Biochemist: The target is a SnoaL-like domain-containing protein: MKLTRNEIKQLLRGWNHAWARHDLDMVMTFFHDDIFFENWTGACIKGVKALRKAWEPWFINHGNFRFLEQETFIDEQHQKVLYRWVLEWPSTEPGFEDKQEIRKGVDVIHFQDGKIINKLTYTKTTIEIDDKRLPLHL

The starting minibinder is: VEEFLESIARQNEALEEDDQRAVRRFIRRVRRAHRRGASPERLERLMRELWSLFMRAIKKQIE

Predicted structure:
């Protein structure tokens, strides 16, 4: 079953809301059981159970992170979204501990049966802290 | 100190293998320093470093 453009827009509003509340249970409701997640390093996680487990530590220790939507491109015919974002969170960079760190990236999101089945993440190779640009480290 | 280390150790199981090993190695370093009577100031510094390492690893898994 395919989502209309308006249904995708509404889903993404709910998605953004779930992340803003730091509510892992709510976030997980958006995923297809066969979700494939690839993070910015290229590491992959498949399936809702494995994904929930991998994300639990971060939602426990979320530090009041904020994802800020910048731009969204919707391909209704192919059920895909390109979602450009800014992430604000407390830095762990030496010498900048707890300073606001800004990251920028995109997600390529695929829908199947009204659920997110692929989430492919790409990020800038630099971060911003106190108006300084620093390299993103593995 | 030990409660802090155990909490990270439990959560570390959710990380990728390379990150798990790095975090586990650092936990052992903090335990050794504690057993050897490191000052409270040194232990706090080591625990902050461990926390930063752990947070960086879990941040990778969300993005």
């Amino acid at each position: 079953m395919k989502l209309t453009r308006n249904e995708i827009k509404q889903l993404l509003r709910g998605w953004n809301h779930a992340w803003a509340r730091h509510d892992l249970d709510m976030v997980m409701t958006f995923f297809h059981d066969d979700i494939f997640f690839e993070n910015w390093t290229g590491a992959c996680i498949k399936g809702v159970k494995a994904l929930r487990k991998a994300w639990e530590p971060w939602f426990i220790n979320h530090g009041n992170f904020r994802f800020l939507e910048q731009e969204t491109f919707i391909d209704e015919q192919h059920q895909k979204v390109l979602y450009r974002w800014v992430l604000e969170w407390p830095s762990t960079e030496p010498g900048f501990e707890d300073k606001q760190e800004i990251r920028k990236g995109v997600d390529v999101i695929h829908f199947q049966d009204g659920k997110i089945i692929n989430k492919l993440t790409y990020t800038k190779t630099t971060i911003e802290i106190d108006d300084k640009r620093l390299p993103l480290h593995l | 100190v030990e409660e802090f280390l155990e909490s990270i150790a439990r959560q570390n199981e959710a990380l990728e293998e390379d990150d798990q090993r790095a975090v586990r190695r650092f936990i052992r370093r903090v335990r050794r320093a504690h057993r050897r009577g490191a000052s409270p100031e040194r232990l706090e510094r080591l625990m902050r470093e461990l926390w930063s390492l752990f947070m960086r690893a879990i941040k990778k898994q969300i993005e």

Structural biologist: None of these binders has been made or assayed; structures and binding outcomes alike are computed.

Biochemist: The first step is p.Arg56Asp + p.Lys59Ile, in binder helix 3. What happens?

Structural biologist: Arg56 grazes target Thr92; Lys59 lies against target Trp58 and Trp89 and hydrogen-bonds to Pro90's backbone. Predicted binding is essentially unchanged, so the start remains the baseline. The binder docks differently, with both new residues meeting target Gln10, which says little about the original site.

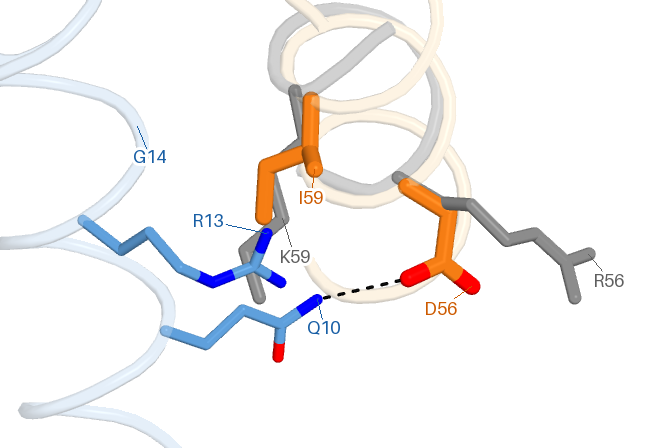
Binder p.Arg56Asp + p.Lys59Ile, old side chains (gray) overlaid on the new pose (orange), with target Gln10, Arg13 and Gly14 (blue). Each close-up shows one of several predicted models, with close polar atoms joined by dashes; the discussion ignores those that don't recur across predictions.

Biochemist: And p.Ile58Arg + p.Lys59Tyr?

Structural biologist: Ile58, beside Lys59, rests on target Pro57 and Trp58. Computed binding goes down. No reliable pose emerges; arginine may suit that nonpolar patch poorly, though either replacement could be responsible.

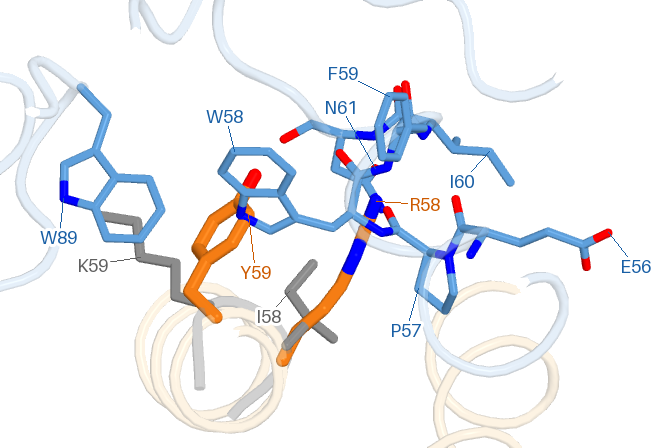
Binder p.Ile58Arg + p.Lys59Tyr on the earlier pose, with target Pro57, Trp58 and Trp89.

Biochemist: What about p.Gln11Ile, in helix 1?

Structural biologist: Gln11 touches target Pro57 and hydrogen-bonds to Asn61. The replacement is predicted to be damaging. The binder's placement becomes uncertain; perhaps this position prefers a polar side chain.

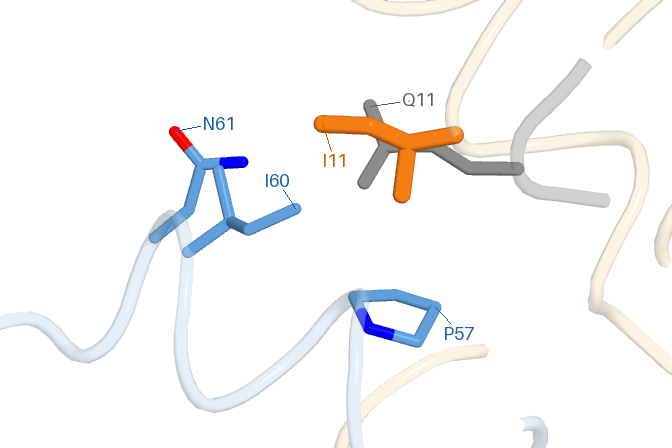
Binder p.Gln11Ile near target Pro57 and Asn61.

Biochemist: Back in helix 3, p.Phe54Leu + p.Ile62Gln?

Structural biologist: Phe54 skims target Pro57 and Asn61, while Ile62 nestles among target Trp19, Trp55, Trp58, Phe59 and Trp89. Predicted binding is reduced. There is no dependable pose, but burying a polar amide among those rings is plausibly costly.

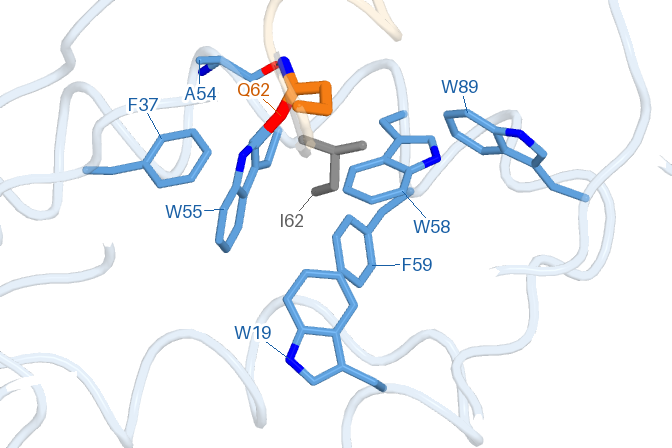
Binder p.Ile62Gln amid target Trp19, Trp55 and Trp58.

Biochemist: How does p.Ala14Leu + p.Lys59Gln fare?

Structural biologist: Ala14, in helix 1, touches target Pro57; Lys59 lies on the target's two tryptophans. The pair lowers computed binding. Without a trustworthy pose, the cause stays open.

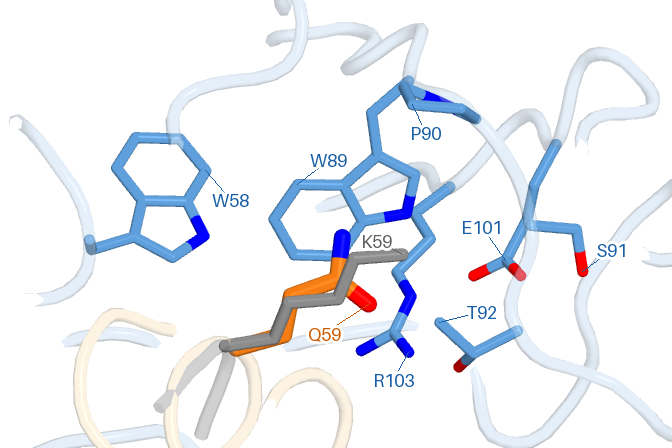
Binder p.Lys59Gln on the earlier pose, with target Trp58, Trp89 and Pro90.

Biochemist: And p.Ile58Ala + p.Glu63Asn?

Structural biologist: Ile58 covers target Pro57 and Trp58; the binder's terminal Glu63 touches target Trp40, sharing a backbone hydrogen bond. Predicted binding is improved, making this the baseline. Ala58 makes only faint contact, while Asn63 keeps the bond and adds target Trp85 and Trp89. Binder Arg56 and Lys59 gain salt bridges to target Glu93 and Glu101, respectively. Shedding a charge may let the terminus settle among aromatics, though neither replacement is isolated.

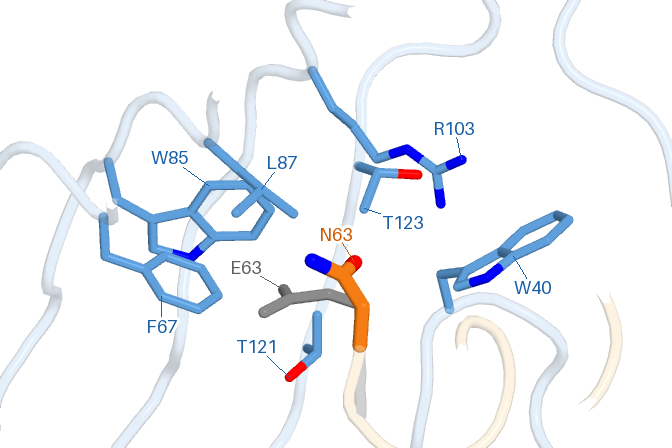
Binder p.Glu63Asn near target Trp40 and Trp85.

Biochemist: What does p.Ala14Trp + p.Asn63Met do?

Structural biologist: Ala14 now touches target Lys53 and Pro57, and Asn63 those three tryptophans. Computed binding goes down. Met63 adds target Leu87, Arg103 and Thr121, but Trp14 loses Pro57, and binder Gln61 loses its hydrogen bond to target Ala54. The bulky indole may nudge the binder aside.

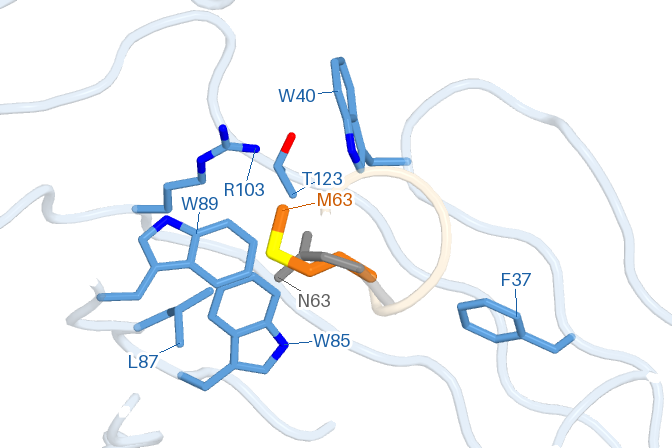
Binder p.Asn63Met near target Trp85, Leu87 and Arg103.

Biochemist: And p.Ser52Asp + p.Arg56Lys, in helix 3?

Structural biologist: Ser52 brushes target Thr92 and Glu97; Arg56 bonds to target Glu93 and His137's backbone. The pair is predicted to be tolerated, leaving the baseline in place. Asp52 meets Thr92 but approaches the like-charged Glu97, Lys56 bonds instead to target Leu138's backbone, and binder Arg48 pairs with target Asp98. Gains and losses may cancel.

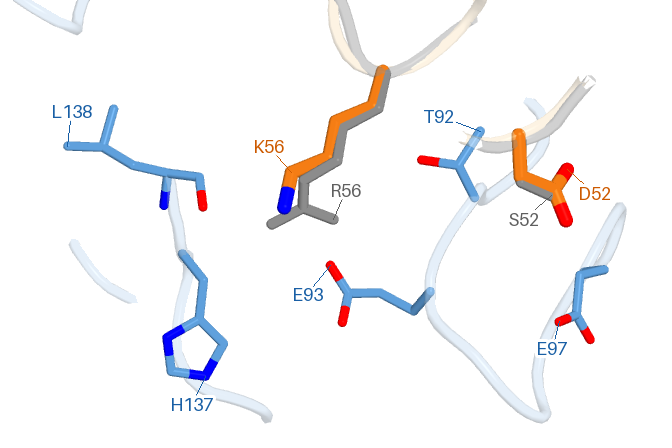
Binder p.Ser52Asp + p.Arg56Lys near target Thr92, Glu93, Glu97 and Leu138.

Biochemist: What about p.Ala14Glu + p.Gln61His?

Structural biologist: Ala14 sits against target Lys53 and Pro57; Gln61, in helix 3, hydrogen-bonds to target Ala54's backbone and, through its own backbone, to Trp55. Predicted binding is sharply reduced, with no credible pose. Histidine may fail to reproduce glutamine's bonding geometry, although Glu14 could also matter.

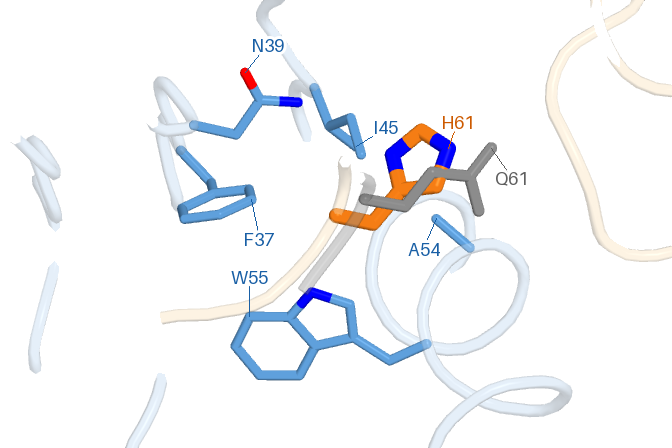
Binder p.Gln61His near target Ala54 and Trp55.

Biochemist: Then p.Gln11Asn + p.Leu15Met?

Structural biologist: Gln11 bonds to target Asn61; Leu15, in a loop, has no consistent partner. Computed binding holds about level, and the baseline stays. Asn11 touches target Pro57, Met15 grazes Ala54, and binder Glu16 gains a bond to target Thr41, perhaps offsetting lost bonds to Asn61 and Ala54. Position 11's hydrogen bond thus seems dispensable.

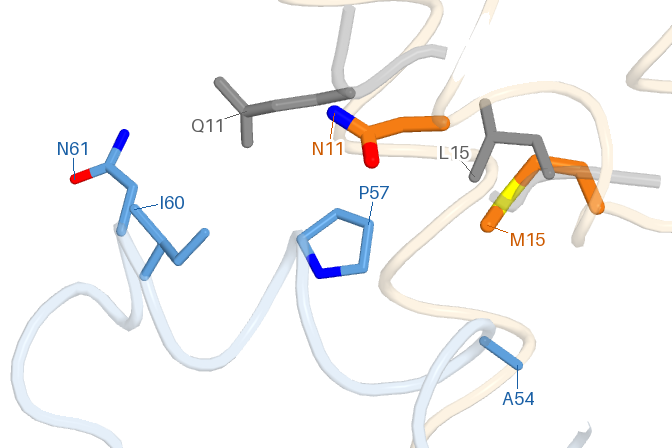
Binder p.Gln11Asn + p.Leu15Met near target Ala54, Pro57 and Asn61.

Biochemist: How about p.Phe54Ser + p.Met55Tyr, in helix 3?

Structural biologist: Phe54 scarcely reaches the target, whereas Met55 leans on target Trp58 and Asn61. This is predicted to be severely damaging. The pose is unresolved; tyrosine might crowd the interface, or serine destabilize the helix.

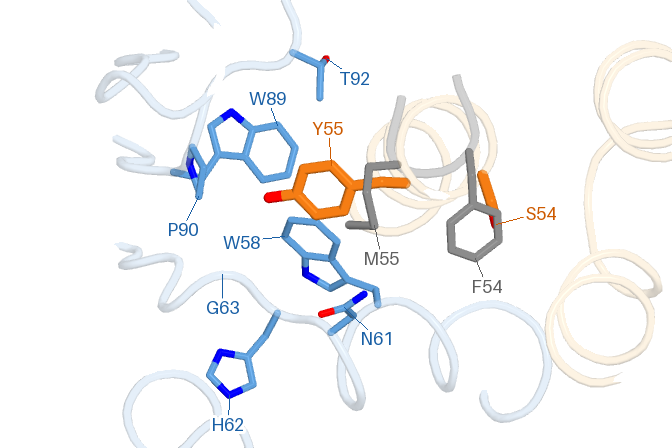
Binder p.Phe54Ser + p.Met55Tyr near target Trp58 and Asn61.

Biochemist: And p.Ala14Phe + p.Asn63Val?

Structural biologist: Ala14 meets target Lys53 and Pro57; Asn63 meets target Trp40, Trp85 and Trp89. Predicted binding is roughly unchanged, so neither is kept. Phe14 retains both partners; Val63 keeps the backbone bond but shifts its packing from Trp40 to target Phe67. Both positions apparently accept some nonpolar alternatives.

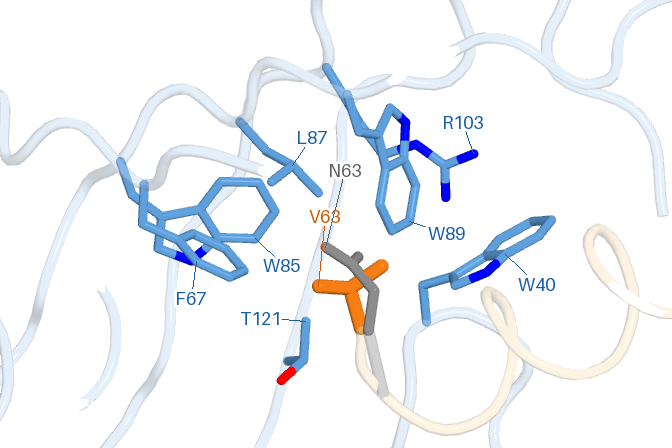
Binder p.Asn63Val near target Trp40, Phe67 and Trp85.

Biochemist: What does p.Ile62Val do alone?

Structural biologist: Ile62 occupies the target's pocket of five aromatic residues. Computed binding goes up greatly, giving a new baseline. Val62 keeps only target Trp19, Trp55 and Trp58, while binder Ala58 settles onto target Pro57 and Trp58. One carbon fewer probably lets the helix seat more closely.

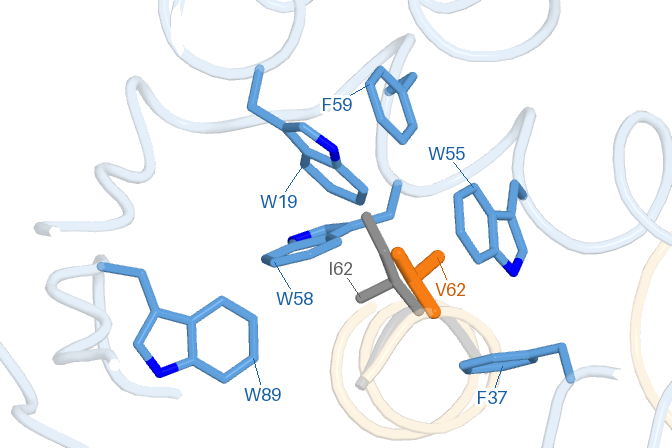
Binder p.Ile62Val amid target Trp19, Trp55, Trp58 and Phe59.

Biochemist: Next, p.Trp51Arg + p.Asn63Gln?

Structural biologist: Trp51, in helix 3, lies against target Asn61; Asn63 now contacts target Phe67 and Trp85. Predicted binding is greatly reduced. Gln63 adds target Leu87 and Thr121, but Arg51 hardly reaches Asn61. Losing the indole's packing is a plausible, unproven cause.

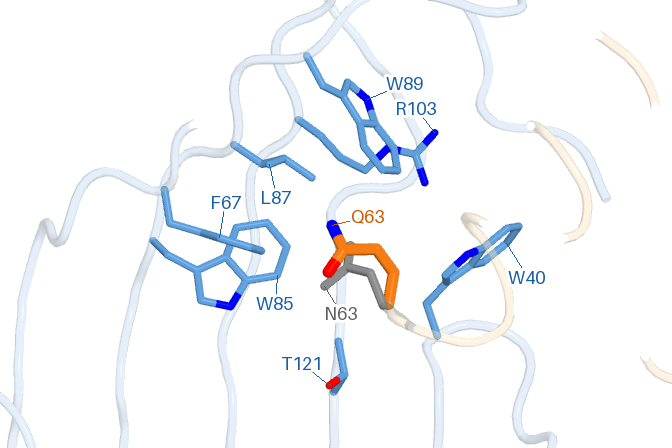
Binder p.Asn63Gln near target Phe67, Trp85 and Leu87.

Biochemist: And p.Lys59Val + p.Asn63Leu?

Structural biologist: Lys59 lies on target Trp58 and Trp89, close to the positive Arg103; Asn63 still touches target Phe67 and Trp85. The pair is predicted to be strongly advantageous and joins the baseline. Val59 keeps both tryptophans, Leu63 adds Trp58, and binder Met55 gains target Trp89 and Thr92. Relieved charge repulsion and better nonpolar packing may both contribute.

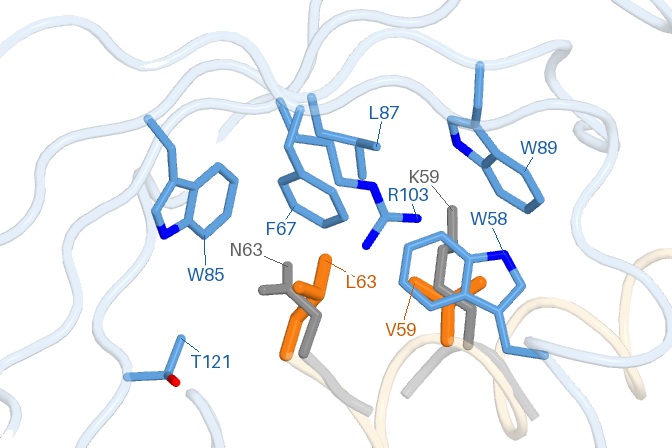
Binder p.Lys59Val + p.Asn63Leu near target Trp58, Phe67, Trp89 and Arg103.

Biochemist: What about p.Ala58Phe + p.Val62Ile?

Structural biologist: Ala58 rests on target Pro57 and Trp58, and Val62 sits in the aromatic pocket. Computed binding goes down steeply. No convincing pose remains; the added bulk probably prevents close seating.

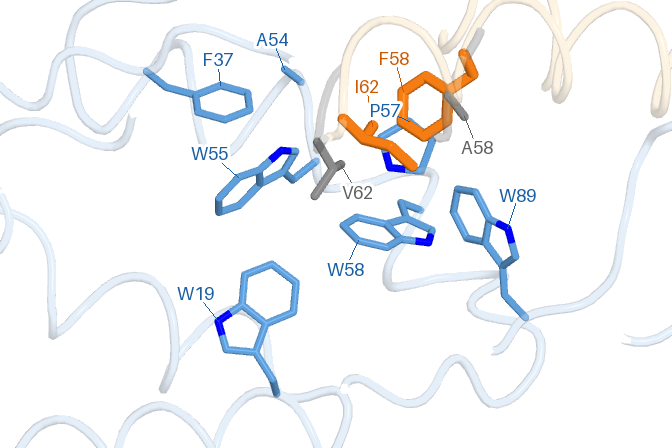
Binder p.Ala58Phe + p.Val62Ile near target Trp55, Pro57 and Trp58.

Biochemist: And p.Val62Ile by itself?

Structural biologist: Val62 contacts target Trp19, Trp55 and Trp58. Predicted binding is reduced, though less severely, suggesting Phe58 adds its own penalty. Ile62 regains target Phe59, but binder Met55, Gln61 and Leu63 lose packing against target Trp89, Ala54 and Trp58, respectively, consistent with an overfilled pocket.

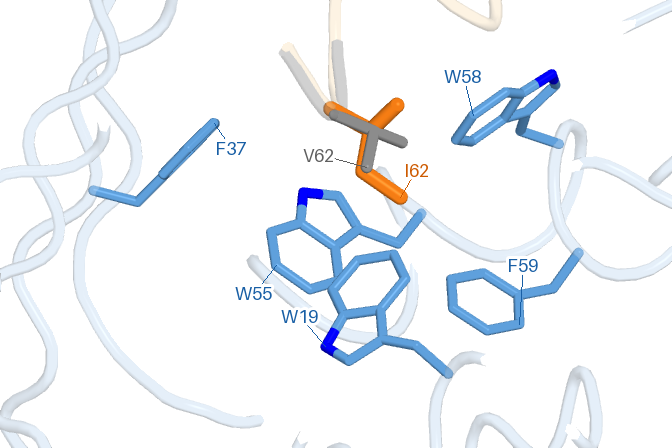
Binder p.Val62Ile amid target Trp19, Trp55, Trp58 and Phe59.

Biochemist: Which design is best overall?

Structural biologist: Predicted binding is greatly improved over the start with p.Ile58Ala + p.Lys59Val + p.Ile62Val + p.Glu63Leu: VEEFLESIARQNEALEEDDQRAVRRFIRRVRRAHRRGASPERLERLMRELWSLFMRAAVKQVL

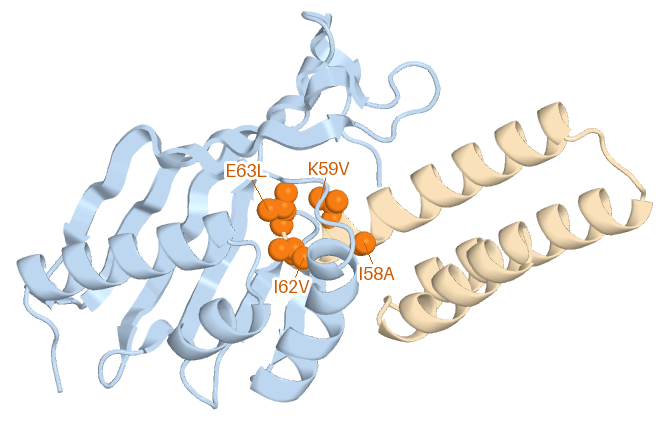
The final complex, target pale blue and binder pale orange, with changed side chains as orange spheres.

Biochemist: So what does this target want?

Structural biologist: The predictions favor a compact, nonpolar end to helix 3, fitted into the target's tryptophan-rich cavity. Valine at binder position 62 has the clearest support. Alanine at 58, valine at 59 and leucine at 63 are favored too, though each arrives in a pair.

Hydrogen bonds from the binder's backbone at 60, 61 and 63 to target Asn39, Trp55 and Trp40 anchor that end. Around it, the predictions favor keeping binder Gln61, Trp51 and Met55, with a polar amide at 11. They discourage extra bulk at 58 and 62 and, more tentatively, polarity at 62 or charged side chains at 58, 59 and 63. A side chain that touches more of the target can still lower predicted binding, apparently by costing its neighbors their fit.